Notebook: a minibinder against a nucleotidyltransferase family protein

The target was a nucleotidyltransferase family protein from Alphaproteobacteria; the sequence used may be one domain of it. Enzymes of this broad family transfer nucleotide groups onto other molecules.

Target sequence: MMITNEPLIRSFLMLSDALVATSDDWWVIGSAAVALHGGQVGHLKDIDVLMSARDADALIKQVGATRGEPDRSEQFRSQVFGVWNAPPVPVEVFGGFRLATDDGWKDVAFSSREAVKIGAATLFIPSKSDLIAVLHTFGRPKDLGRAALLVG

The binder was a helical minibinder of 89 residues.

Starting design: SEEEERELEELVEKLEALLDEQGPGGSESPRDLLARAIEAAPGLNALSVVEEFHDVVEDAAARDPAYRPLDKALGPVYVEFVEEQQARQ

Predicted starting complex, target first:
């Protein structure tokens, strides 16, 4: 599947450029990752990026993103959160992202990392199976709907 | 783009009005309410409308606990809708 939305493509280029010097692996997740896997997502309101707390803090400073707090959830938290509004599709940065489990809070990270080329941008996403698994674990209706888009 | 942002704002306003008319204790089933949301925006992609309406209900439930039962009930219906659309494609 080919992404043809020009504002989204420009946002991916800006993101890739900003993340060229990160210390740790990062992933696009959420609806944008579904789109990069070829899923037929609707309107993309933002691009969610999962990264280390240190890289998220550095990115926020580098691009002048607005530091804040993500929506509170019993299920997940971030050590660092910021919103970068300069791209046409805003980027939300989740540094040190954790998920509540029966054994306490666990860092979210993937054993997979796939490169996707969008124009000159290189973006990293979890494998389809890892993305489906994490979406099911998040378990919100929108996450389950996103997982369903990947199965088709 | 500014035009896409304006269209989204208009959609959100329509969906908020629909939710306000029903209230948290409305008698319509979640499935029928979702169908009404789609009908309120007939020129737009149904999956986009349904996802946006779900966001509107989530926001309402965050501000007013009376909407939490509706928010919880809408989730499975939304997932079922997405699965049905994928099966048709």

In the starting model, helices 3 and 4 of the binder made the listed contacts. They met two pieces of the target: a loop around Q40 to K45, and a helical stretch from P141 to L150 with its flanking residues. Helix 3 supplied most of the polar contacts. The side chain of S48 hydrogen-bonded to the backbone of H43, E51 formed a salt bridge with R146, E52 one with K45, D55 reached both K45 and K142, and E58 paired with K142. H54, on the same helix, lay against P141. Helix 4 was greasier: Y78 sat against G145, V79 against L144, and V82 against A148 and L149, while Q86 both touched L149 and hydrogen-bonded to its backbone.

All structures and outcomes here were computed, and no effect has been checked at the bench. Each round made one mutation in the running best, which at first was the starting design.

Round 1. The mutation was V79Y, on helix 4 of the binder. V79 was a small hydrophobic contact against the target's L144. Computed V79Y vs. the running best; outcome strongly negative for binding. The model gave no pose reliable enough to read contacts for Y79. A likely reason is size: tyrosine is much bulkier than valine and carries a polar hydroxyl, which may not suit a spot filled by a compact greasy side chain. The starting design stayed the running best.

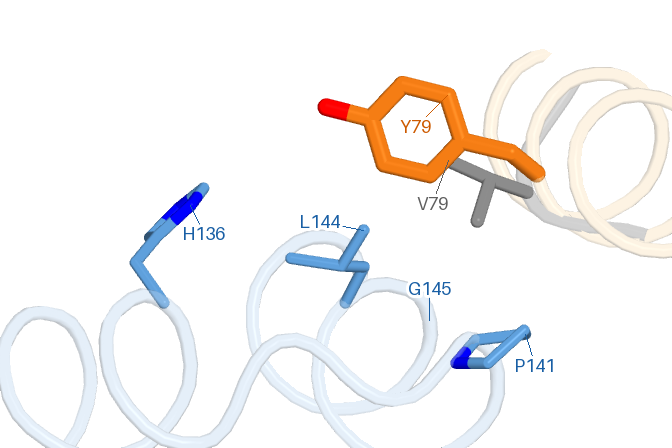
V79Y laid onto the earlier design's pose, with the old side chain in gray, the new one in orange, and target residues H136, P141, L144 and G145 in blue. These views use one predicted model apiece and draw its polar contacts as dashes; the text follows the consensus of the predictions, so the two can differ.

Round 2. The mutation was G75A, near the start of helix 4. G75 has no side chain, and it made only slight contact with the target's P141. The predicted interaction made by the G75A variant lost strength against the running best. Again the model offered no dependable pose, so no new contacts could be read. The change adds a single methyl group, and one possibility is that there was little spare room for it beside P141. The running best was unchanged.

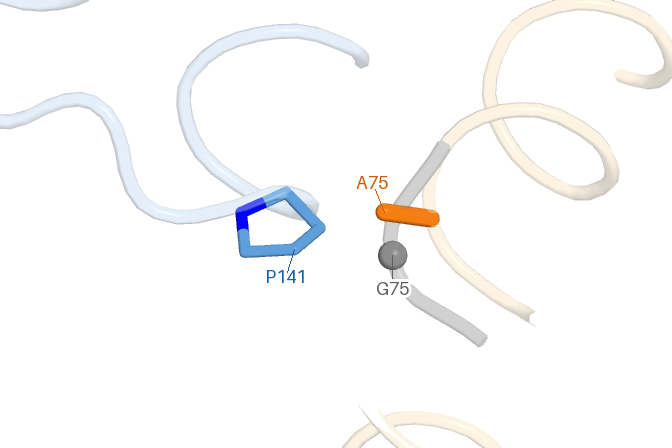
Close-up of G75A beside target residue P141.

Round 3. The mutation was V82F, in the middle of the helix 4 contact surface. V82 rested against A148 and L149 of the target, a hydrophobic pairing. V82F, when placed in the running best, unfavorably shifted predicted binding to the target. No trustworthy pose came back for F82. Phenylalanine is as greasy as valine, so polarity is an unlikely culprit; its larger size is the simpler guess. The running best was kept as it was.

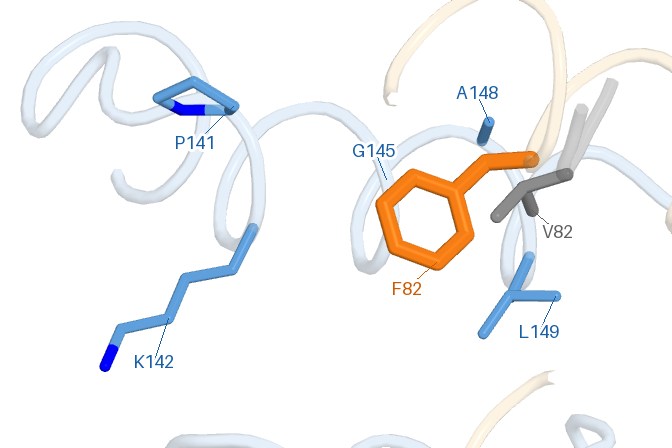
Close-up of V82F with target residues P141, K142, G145, A148 and L149.

Round 4. The mutation was S48T, on helix 3 facing the target's loop. The side chain of S48 hydrogen-bonded to the backbone of H43. The entry for S48T listed its predicted effect on binding as favorable. The new contacts did not show why: T48 made only light contact with G42 and H43, the hydrogen bond was gone, and the salt bridge between the binder's E51 and the target's R146 was lost as well. Threonine keeps serine's hydroxyl and adds a methyl group, but the model does not tie the gain to either. S48T was carried forward.

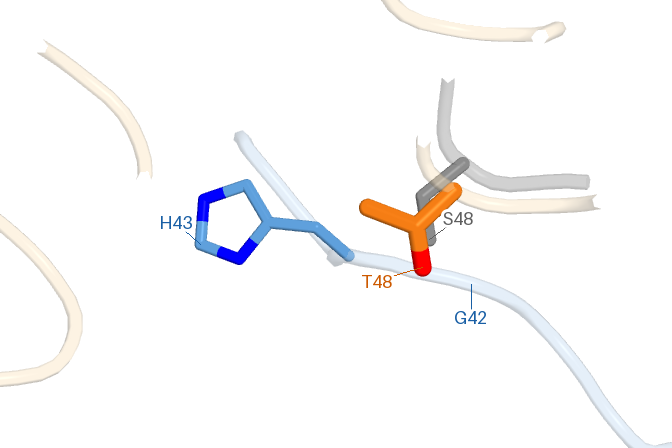
Close-up of S48T with target residues G42 and H43.

Round 5. The mutation was Q86L, toward the end of helix 4. In the starting model, Q86 touched L149 and hydrogen-bonded to its backbone through the side chain. Computed Q86L vs. the running best; outcome strongly negative for binding. L86 had no pose firm enough to interpret. Leucine is close to glutamine in size but cannot hydrogen-bond through its side chain, so the loss of polar reach toward the target's backbone is a reasonable inference. The running best still carried only S48T.

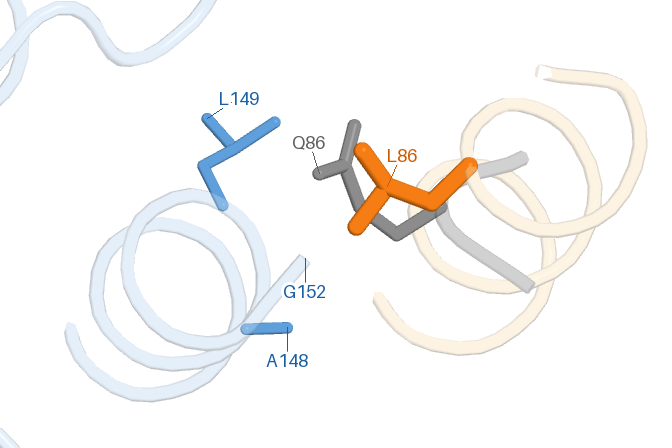
Close-up of Q86L with target residues A148, L149 and G152.

Round 6. The mutation was Q89L, at the last residue of the binder, in the loose tail after helix 4. Q89 had no lasting contact with the target. The predicted interaction made by the Q89L variant lost strength against the running best. L89 found no lasting partner either, and the binder's V82 no longer touched the target's G145. A greasy side chain without a hydrophobic partner gains little, which may be part of the story, but the contacts do not settle it. The running best was unchanged.

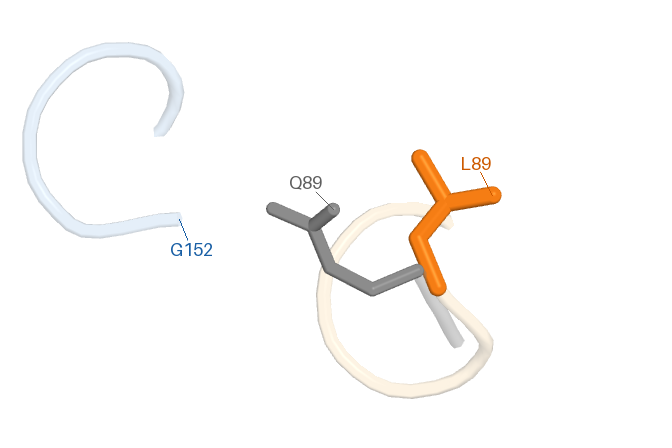
Close-up of Q89L near target residue G152.

Round 7. The mutation was H54V, on helix 3. H54 leaned against the target's P141. H54V, when placed in the running best, favorably shifted predicted binding to the target. V54 touched both P141 and the side of K142. Nearby, the binder's L47 gained contact with Q40, E51 gained a hydrogen bond to the backbone of G42, and Y78 moved onto K142; in exchange Y78 and V79 left P141, and V82 left G145. Valine is compact and hydrophobic, which probably suits proline better than a polar histidine does. H54V joined S48T in the running best.

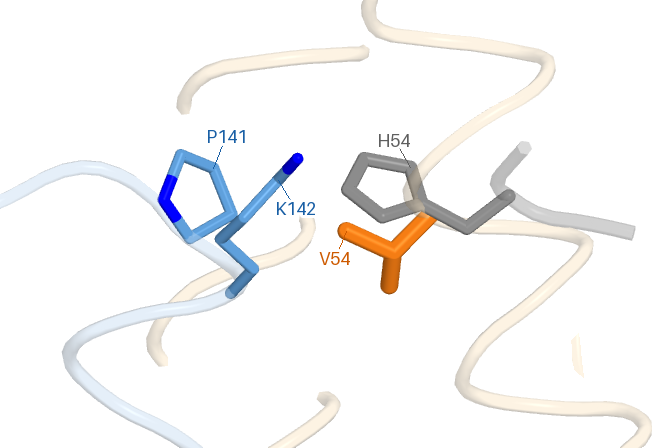
Close-up of H54V with target residues P141 and K142.

Round 8. The mutation was Q86K, back at the end of helix 4. In the running best, Q86 made only weak contact with A148, L149 and G152. The entry for Q86K listed its predicted effect on binding as favorable. The side chain of K86 hydrogen-bonded to the backbone of A148 and V151, and it also lay against L149. Lysine is longer than glutamine and positively charged, so it could plausibly reach backbone oxygens that glutamine was not engaging. Q86K was carried forward with S48T and H54V.

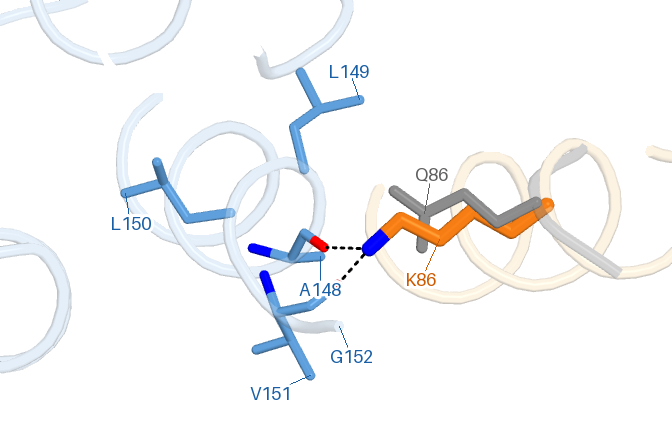
Close-up of Q86K with target residues A148, L149, L150, V151 and G152.

Round 9. The mutation was E51S, on helix 3. The side chain of E51 hydrogen-bonded to the backbone of G42 and H43 and also rested against G42. Computed E51S vs. the running best; outcome negative for binding. S51 kept no lasting contact with the target. The binder's L47 also lost its touch on G42, and K86 its touch on L149. Serine is polar but much shorter than glutamate and uncharged, so it probably could not span the gap to the loop. The running best was unchanged.

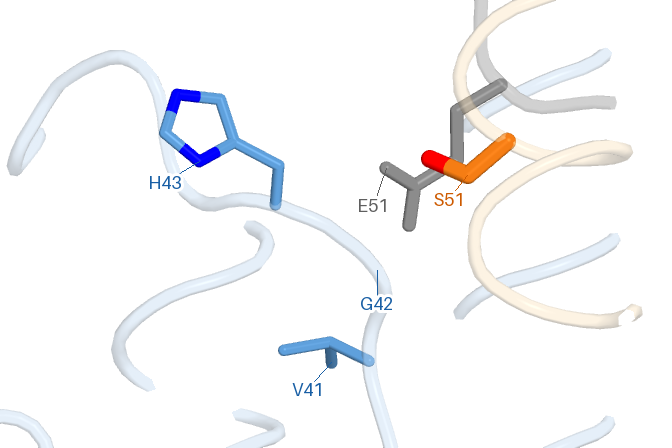
Close-up of E51S with target residues V41, G42 and H43.

Round 10. The mutation was K86R, which keeps the positive charge on helix 4. K86 hydrogen-bonded to the backbone of A148 and V151 and lay against L149. The predicted interaction made by the K86R variant lost strength against the running best. R86 kept both hydrogen bonds but not the contact with L149. Arginine's head group is wider and flatter than lysine's, and it may fit less comfortably here; charge alone, at any rate, did not preserve the prediction. K86 stayed in the running best.

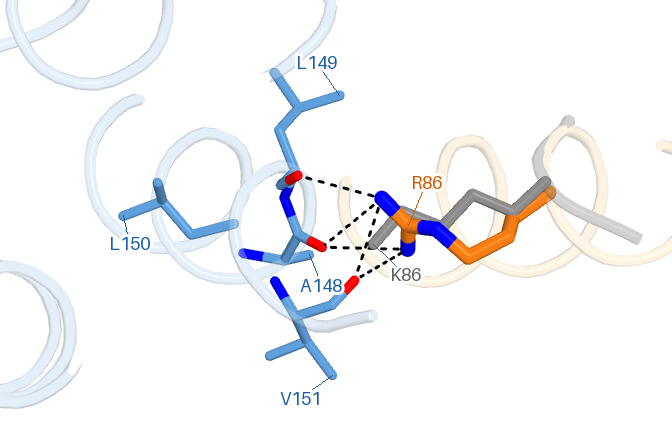
Close-up of K86R with target residues A148, L149, L150 and V151.

Round 11. The mutation was E58P, near the end of helix 3. E58 formed a salt bridge with the target's K142. E58P, when placed in the running best, shifted predicted binding to the target unfavorably and by a wide margin. P58 had no lasting contact with the target, and a new touch between the binder's L74 and P141 did not make up for it. Proline removes the negative charge and also tends to disrupt helices, so the two effects cannot be separated here. The running best was unchanged.

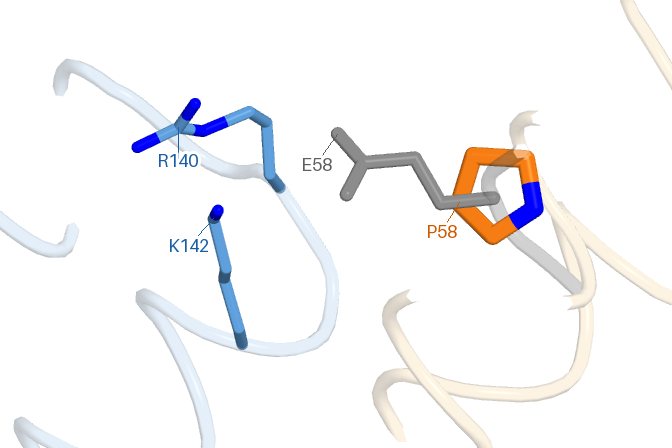
Close-up of E58P with target residues R140 and K142.

Round 12. The mutation was K86F, replacing the lysine whose side chain hydrogen-bonded to the backbone of A148 and V151 and touched L149. The entry for K86F listed its predicted effect on binding as unfavorable. F86 rested against Q40 instead. The binder's T48 gained contact with H43, E51 with K142 and Y78 with P141, but E51 lost its contact with G42 and its hydrogen bonds to the backbone of G42 and H43. Phenylalanine cannot replace lysine's hydrogen bonds, a likely part of the cost. K86 was retained.

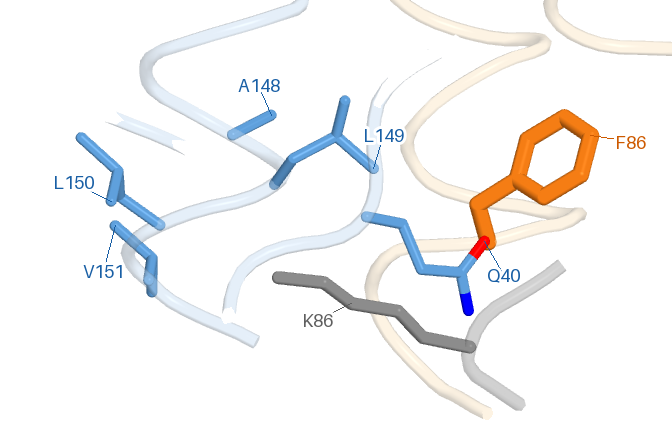
Close-up of K86F with target residues Q40, A148, L149, L150 and V151.

Round 13. The mutation was G75A, tried again now that the running best carried S48T, H54V and Q86K. G75 made faint contact with P141 and L144. Computed G75A vs. the running best; outcome strongly negative for binding. This time a pose could be read: A75 sat against P141. Meanwhile, the binder's L47 lost L149, and E51 lost its contact with G42 and its hydrogen bond to the backbone of H43. The added methyl gained a contact of its own, yet its bulk may have disturbed the neighbors. The running best was unchanged.

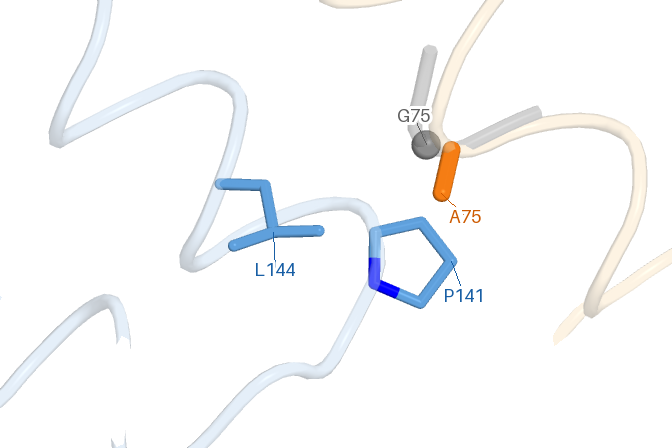
Close-up of G75A with target residues P141 and L144.

Round 14. The mutation was K86M, a long, flexible but uncharged replacement for the lysine that bonded to the backbone of A148 and V151 and touched L149. The predicted interaction made by the K86M variant lost a great deal of strength against the running best. M86 touched G152 and made no hydrogen bonds, while the binder's E51 lost its contact with G42 and its hydrogen bond to the backbone of H43. Length without a polar end was apparently not enough. K86 stayed.

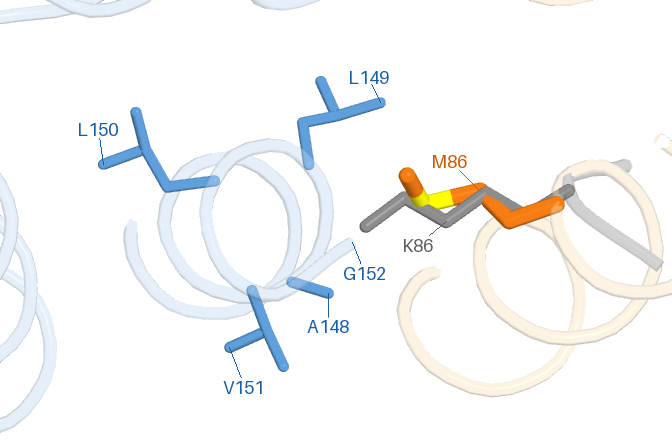
Close-up of K86M with target residues A148, L149, L150, V151 and G152.

Round 15. The mutation was L47M, on helix 3. L47 touched Q40, V41 and G42 in the target's loop, and L149 beyond it. L47M, when placed in the running best, left predicted binding to the target about where it was. M47 held on to V41 and G42 but not to Q40 or L149, and the binder's K86 lost its touch on L149. Both side chains are hydrophobic and similar in size, which fits a near-even result. L47 was kept.

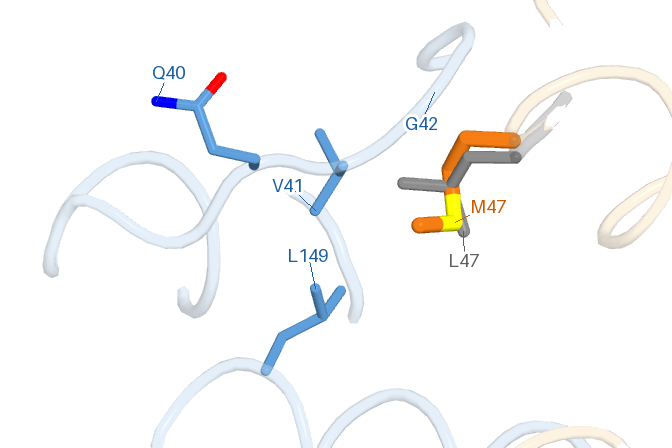
Close-up of L47M with target residues Q40, V41, G42 and L149.

Round 16. The mutation was Q89R, at the binder's tail. Q89 made only faint contact with the target's Q40. The entry for Q89R listed its predicted effect on binding as null, or close to it. R89 made the same faint contact, and K86 lost its touch on L149. The added charge found no clear partner on the target, which may be why little changed. The running best was unchanged.

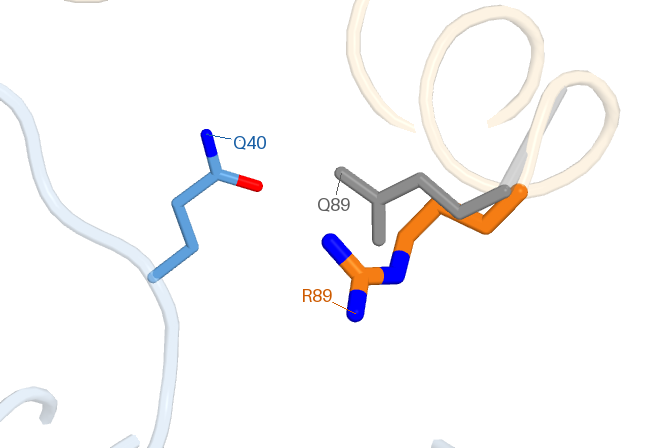
Close-up of Q89R with target residue Q40.

Round 17. The mutation was E16R, on helix 1, swapping a negative charge for a positive one. E16 had no lasting contact with the target. Computed E16R vs. the running best; outcome roughly flat for binding. R16 had no lasting contact either, so a small effect is what its position would suggest. The running best was unchanged.

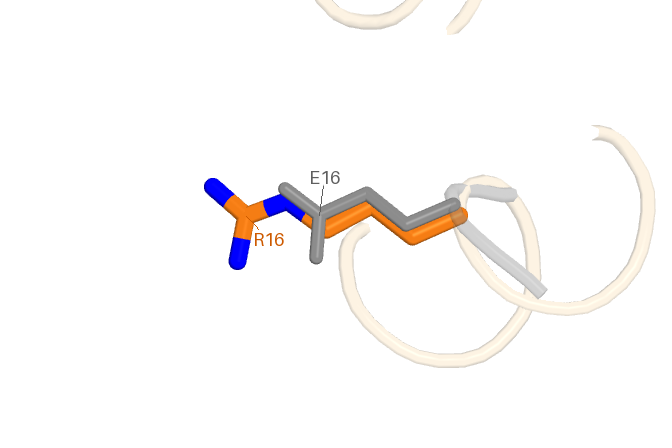
Close-up of E16R, where no target residue is close enough to be drawn.

Round 18. The mutation was L47Q, at the helix 3 position that touched Q40, V41, G42 and L149. The predicted interaction made by the L47Q variant gained strength over the running best. Q47 stayed against V41, G42 and L149 but gave up Q40, and no new hydrogen bond appeared. The contacts therefore do not explain the gain. A polar side chain may simply be more at ease beside an exposed loop, though that is only a guess. L47Q was carried forward.

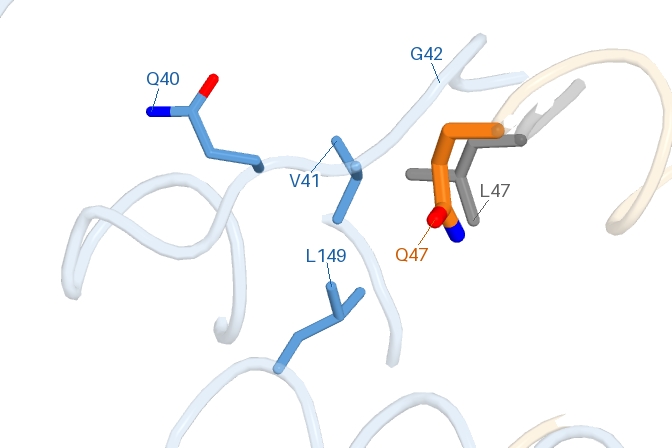
Close-up of L47Q with target residues Q40, V41, G42 and L149.

The best design overall was the one from round 18, carrying L47Q, S48T, H54V and Q86K. It was predicted to bind far better than the starting design, and its modelled interface was a confident one.

Final design: SEEEERELEELVEKLEALLDEQGPGGSESPRDLLARAIEAAPGLNAQTVVEEFVDVVEDAAARDPAYRPLDKALGPVYVEFVEEQKARQ

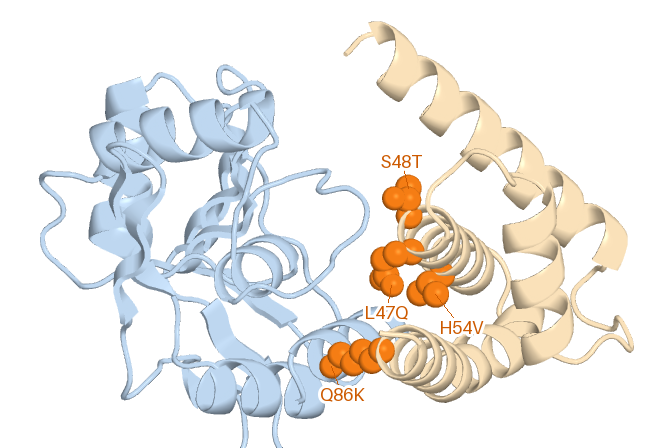
The whole final complex, with the target in pale blue, the binder in pale orange, and the side chains that differ from the start as orange spheres.

What this target wants from a binder, as far as the predictions go, is an acidic helix beside a compact greasy one, with a lysine near the far end. On helix 3, the acids face the target's basic residues: E52 pairs with K45, D55 with K45 and K142, and E58 with K142. E52 and D55 were never varied, so their value is inferred from contacts alone. Replacing E58 with proline was costly, but that test mixed lost charge with a likely disturbed helix. E51 should be long and polar enough to reach the backbone of G42 and H43; serine was not. Position 54 favors a small hydrophobic residue against P141 and K142.

On helix 4, V79 and V82 meet L144, A148 and L149, and the predictions favor keeping them compact, since an aromatic replacement at either one fared worse. G75 is best left as glycine; alanine fared worse in both backgrounds tried. Position 86 favors lysine, which hydrogen-bonds to the backbone near the end of the target's helix. Leucine, methionine and phenylalanine all fared worse than the polar residue they replaced, and so did arginine, even with its hydrogen bonds intact.

Other positions teach less. Threonine at 48 and glutamine at 47 were favored without a clear reason in the contacts, and methionine at 47 changed little. At the tail, arginine was tolerated at 89 but leucine was not favored. E16 lies away from the interface, and reversing its charge hardly mattered. The predictions therefore favor spending effort on helices 3 and 4, and avoiding added bulk at 75, 79 and 82 and greasy side chains at 86.